Mutating an antibody against a fungal DNA repair methyltransferase

The target is methylated-DNA--protein-cysteine methyltransferase from Fungi incertae sedis: MSLARAFPPAVKYFPTQSGERSDFINSKTSRRVTEFQFRVYDLCAQIPAGRISTYKMISDALKSSPRAVGQALRNNPFDPLPVPCHRVLASDLYLGGFSGDWGCGKVSNKRSLLNSEGIDLDENDYVVVDKRSQYLFNDFVVPI

The starting antibody Fv, with each chain numbered sequentially: VH: QITLKESGPTLVKPTQTLTLTCTFSGFSLSDSDVRVSWIRQPPGKALEWLASIYSKDKKRYNPSLKSRLTVTKDTSKNQVVLTMTNMDPVDTATYYCARIDNMGRMYWGQGTLVTVSS VL: DIQMTQSPSSLSTSVGDRVTITCRASQDIYSPVAWYQQKPGKAPKLLIYDTDYLNSGVASRFSGSGSGTDFTFTISSLQPEDVATYFCQQSFLGALTFGQGTKLEIK

All structures and changes in binding described here come from computation, not from measurement.

What does light-chain Y53N do to the starting design?

Predicted binding is essentially unchanged. The tyrosine lies against target K56 and P66 and hydrogen-bonds to S59 and D60, whereas asparagine keeps only the P66 contact. A new salt bridge between heavy-chain R60 and target D122 may offset the loss. The starting design stays.

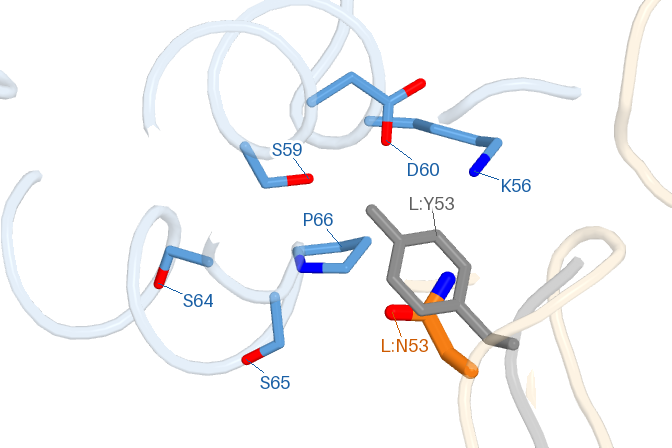
Light-chain Y53N near target K56, S59, D60 and P66, with the old side chain gray, the new one orange and target residues blue. These views use one predicted model apiece and draw its polar contacts as dashes; the text follows the consensus of the predictions, so the two can differ.

How does light-chain Y30L fare?

Computed binding goes up. Tyrosine only grazes target R132, while leucine settles against target L93 and L136, suggesting that a medium-sized nonpolar side chain suits this hydrophobic patch. Heavy-chain N102 also gains contact with target Y55 and G96, and heavy-chain M103 with target Y55. This candidate becomes the best design so far.

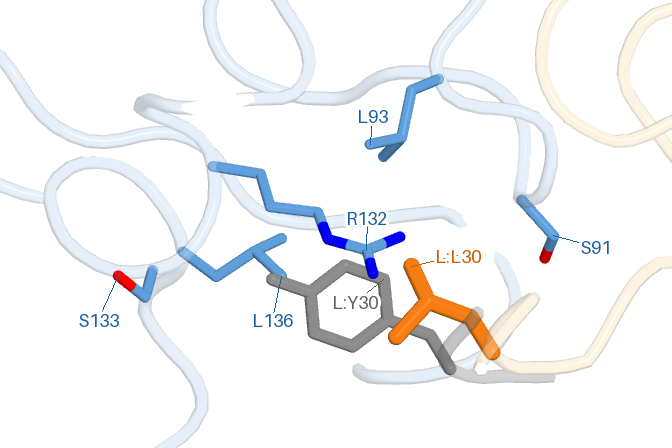
Light-chain Y30L beside target L93, R132 and L136.

What happens with heavy-chain M103H + light-chain L30W?

Predicted affinity falls, and neither mutation is kept. Histidine stays against target P66 and R67 but trades Y55 for W102. Tryptophan retains target L93 and L136 and adds M57 and R132. Meanwhile, heavy-chain N102 loses target Y55 and its hydrogen bond to the G97 backbone. Wider contact need not mean a better fit, though either mutation could be responsible.

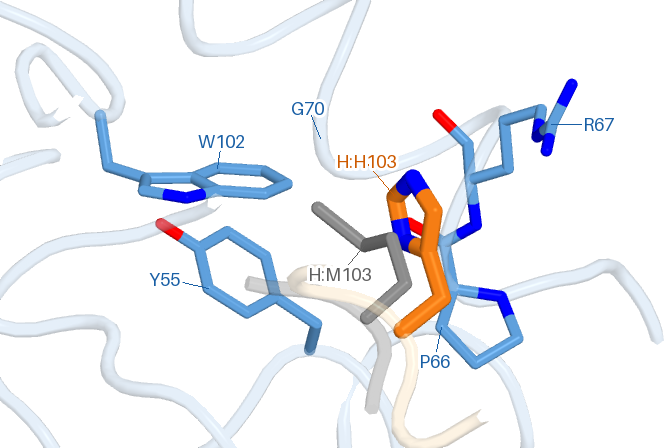
Heavy-chain M103H among target Y55, P66, R67 and W102.

What is the effect of light-chain D52N?

Computed binding holds about level, so the aspartate stays. It forms a salt bridge with target K56 but also sits near the negative charge of target D60. Neutral asparagine hydrogen-bonds to K56 instead, plausibly giving up attraction and repulsion in similar measure.

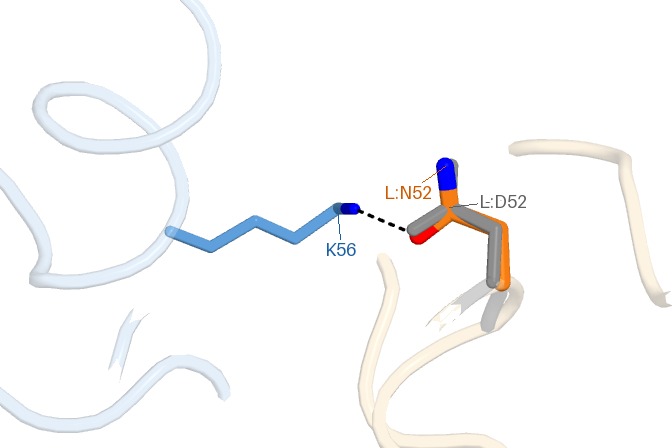
Light-chain D52N next to target K56.

And heavy-chain D33G?

Predicted affinity hardly moves. Aspartate hydrogen-bonds to target Y94 and the G97 backbone and touches V107, while glycine only brushes Y94 and G97. Light-chain L93 gains contact with target L93, but the contacts do not clearly explain why the losses cost so little. The mutation is not carried forward.

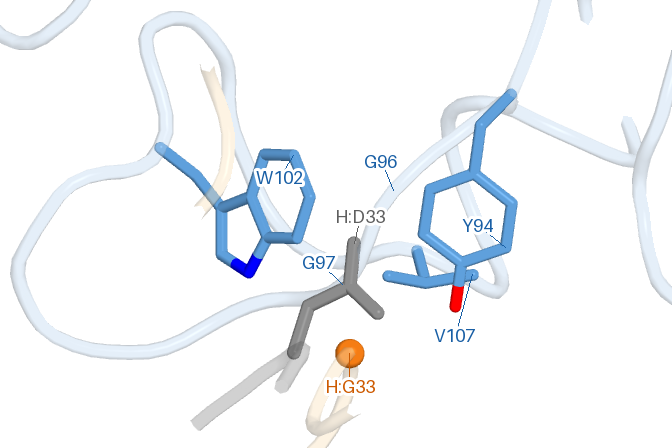
Heavy-chain D33G near target Y94, G97 and V107.

How does heavy-chain R105Y + light-chain Y53F compare with the best design so far?

Predicted binding is about the same, and the pair is set aside. On the heavy chain, tyrosine replaces a positive charge near target R67 with a ring that rests against that arginine and hydrogen-bonds to it. On the light chain, phenylalanine keeps target S65 and P66 but loses K56 and, lacking a hydroxyl, the hydrogen bonds to S59 and D60. The effects may cancel, or both may be small.

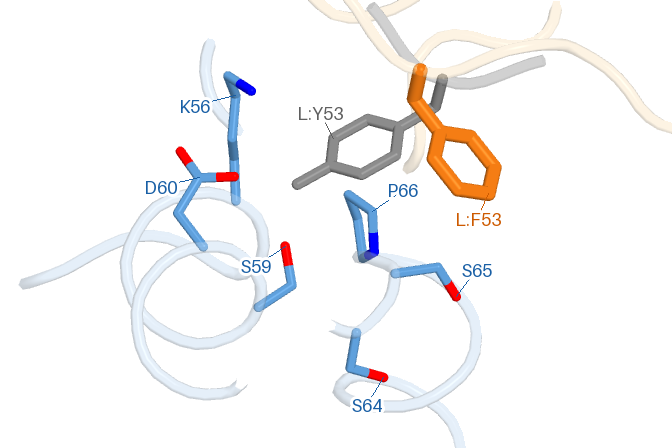
Light-chain Y53F with target K56, S59, D60, S65 and P66.

What comes of light-chain P32K?

Predicted binding is far weaker. Proline fits against target S91 and D92, and a long, charged lysine may crowd that spot or alter the shape of its own loop. No reliable bound arrangement emerges for this candidate, so both explanations are tentative. Proline is retained.

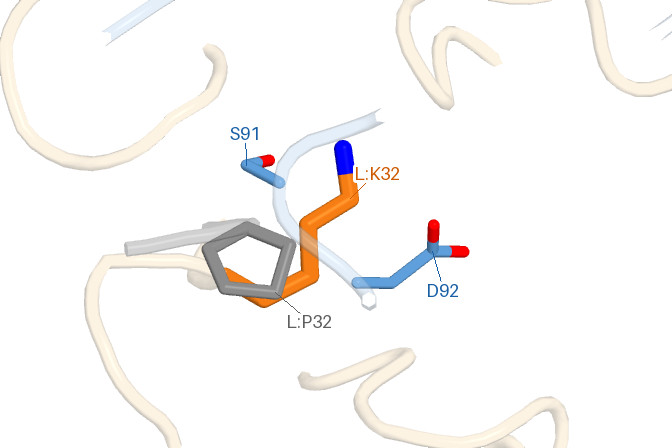
Light-chain P32K beside target S91 and D92.

Where does heavy-chain R35I + light-chain L30A lead?

Computed binding goes down sharply, and both mutations are dropped. Arginine makes a salt bridge with target D92, hydrogen-bonds to Y126 and lies along Y94; isoleucine preserves only the Y94 contact. Alanine gives up target L93 and L136, and heavy-chain N102 loses its hydrogen bond to target G97. Polar and hydrophobic contacts disappear together, so their shares of the damage cannot be separated.

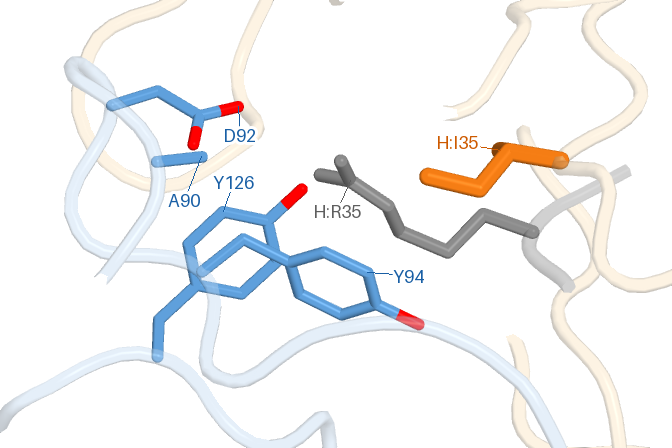
Heavy-chain R35I among target D92, Y94 and Y126.

What about heavy-chain D33S + light-chain F92L?

Predicted binding is reduced. Serine loses the aspartate's hydrogen bonds to target Y94 and G97, leaving faint contact with Y94 and S99. Leucine keeps the phenylalanine's contacts with target D92 and L93 but not R132. The earlier tolerance of glycine at heavy-chain 33 hints that the cost lies in the light chain or in the combination. The candidate is discarded.

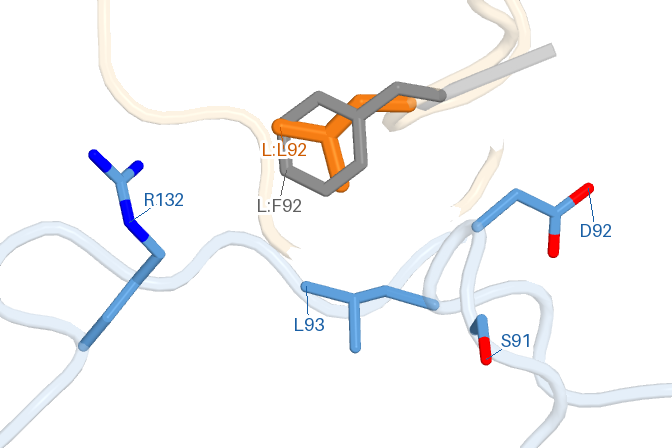
Light-chain F92L near target D92, L93 and R132.

How does the design respond to light-chain N55Q + L93G?

Predicted affinity rises, making this the best design so far. Neither asparagine nor glutamine at light-chain 55 touches the target consistently. Glycine at light-chain 93 sheds the leucine's contacts with target Y126 and V129 yet keeps the backbone-to-backbone hydrogen bond with target D92. Elsewhere, heavy-chain R60 gains a salt bridge with target D122, and light-chain S31 a hydrogen bond to target S91. Glycine may let the interface settle differently, but neither mutation is tested alone.

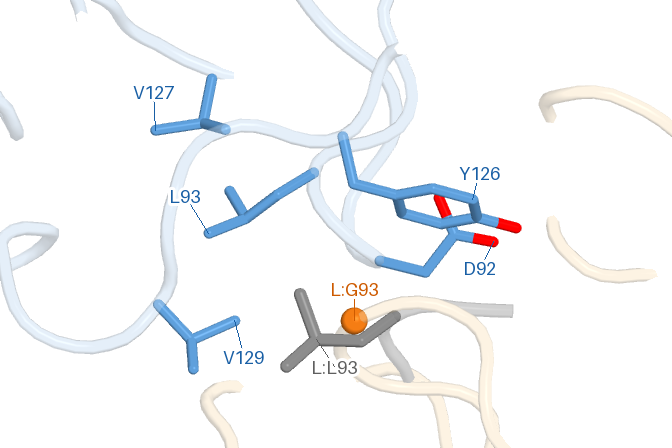
Light-chain L93G with target D92, Y126 and V129.

What does light-chain S31I do?

It makes predicted binding weaker. Serine touches target K56 and hydrogen-bonds to S91, whereas isoleucine, with no hydroxyl, leans on D92 and L93. Light-chain D28 loses its hold on target R132, which bonds to the light-chain I29 backbone instead, and the salt bridge from heavy-chain R60 to target D122 disappears. The branched side chain seems to shift its surroundings, and serine stays.

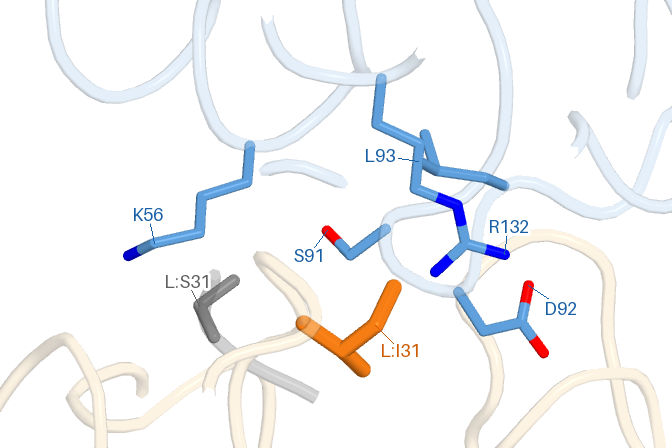
Light-chain S31I among target K56, S91, D92 and L93.

What follows from heavy-chain S32A + light-chain G94A?

Predicted affinity falls steeply, so neither is adopted. Heavy-chain 32 loses only a glancing contact with target S99, and light-chain 94 skims target Y126 before and after, with alanine also brushing N124. More telling, neighbouring light-chain G93 loses its backbone hydrogen bond with target D92. Light-chain G94 may permit a loop shape that alanine resists, although the heavy-chain mutation could contribute.

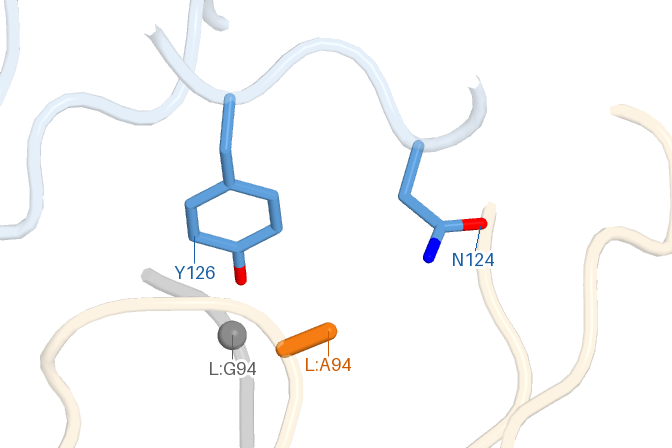
Light-chain G94A beside target N124 and Y126.

How does heavy-chain M103Y turn out?

Computed binding is much as before, and methionine remains. Both side chains lie against target P66 and R67, with methionine also reaching W102 and tyrosine F98. This looks like an even exchange of aromatic neighbours.

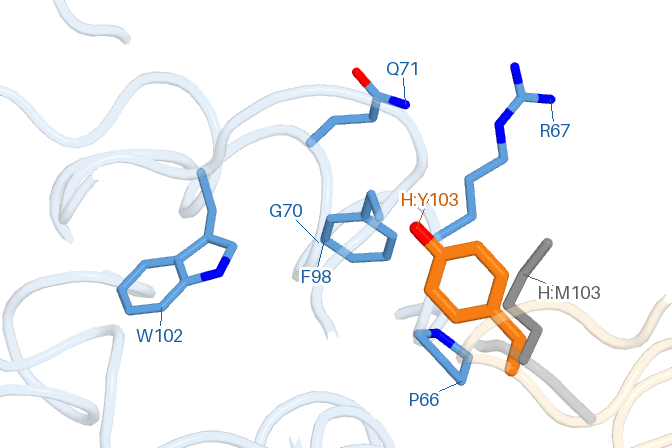
Heavy-chain M103Y near target P66, R67, F98 and W102.

What is the result of heavy-chain G104L + light-chain F92L?

Predicted binding is stronger, and this candidate becomes the best design so far. Where glycine makes no lasting contact, heavy-chain L104 rests against target S91 and D92. Light-chain L92 meets target D92, L93, V129 and R132, just as phenylalanine does. Filling space beside the target loop is a plausible source of the gain, despite a lost salt bridge between light-chain D28 and target R132, but no candidate isolates it.

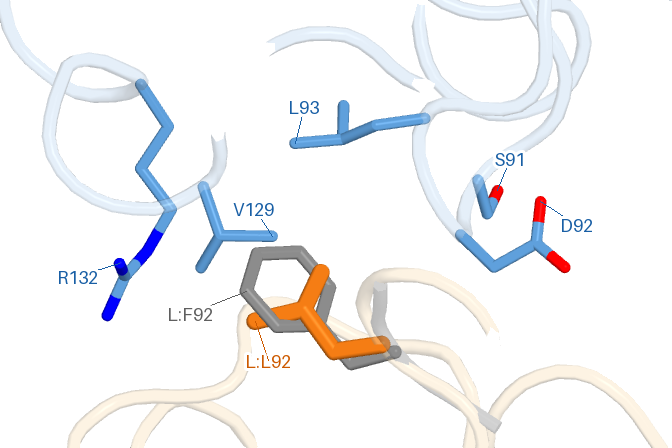
Light-chain F92L with target D92, L93, V129 and R132.

What happens with heavy-chain D33S + S55Y?

Predicted binding is effectively unchanged, so the pair is not kept. Serine at heavy-chain 33 loses the hydrogen bond to target Y94, which again appears dispensable. At heavy-chain 55, serine only just reaches target Y94 and D125, and the larger tyrosine finds no stable partner.

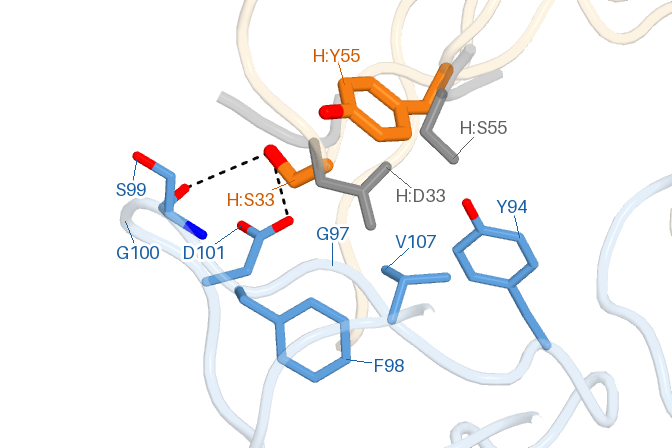
Heavy-chain D33S + S55Y near target Y94, G97 and S99.

The best design overall carries heavy-chain G104L and light-chain Y30L + N55Q + F92L + L93G, and its predicted binding is far stronger than that of the start.

Its sequence is: VH: QITLKESGPTLVKPTQTLTLTCTFSGFSLSDSDVRVSWIRQPPGKALEWLASIYSKDKKRYNPSLKSRLTVTKDTSKNQVVLTMTNMDPVDTATYYCARIDNMLRMYWGQGTLVTVSS VL: DIQMTQSPSSLSTSVGDRVTITCRASQDILSPVAWYQQKPGKAPKLLIYDTDYLQSGVASRFSGSGSGTDFTFTISSLQPEDVATYFCQQSLGGALTFGQGTKLEIK

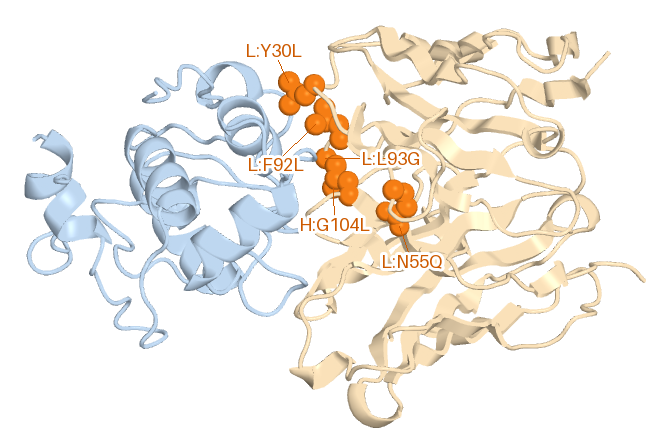
The whole final complex, with the target pale blue, the binder pale orange and side chains that differ from the start as orange spheres.

What does this target want from a binder?

The predictions favor an interface built around the target loop from S91 to Y94. In the confidently modelled final complex, heavy-chain R35 supplies a positive charge for target D92, and light-chain G93 bonds to that residue's backbone. Nonpolar side chains at heavy-chain 104 and light-chain 32 and 92 surround the loop. The clearest single gain is a medium-sized hydrophobic leucine at light-chain 30, near target L136, and a small polar serine is preferred to isoleucine at light-chain 31.

Further out, heavy-chain K58 and R60 pair with target D125 and D122, and light-chain D52 with target K56. Light-chain 52 and 53 and heavy-chain 33 and 103 each tolerate a substitution without predicted gain.

The predictions argue against lysine at light-chain 32. Less certainly, because these mutations come in pairs, they also discourage removing heavy-chain R35, replacing light-chain G94, or making light-chain 30 very small or very large.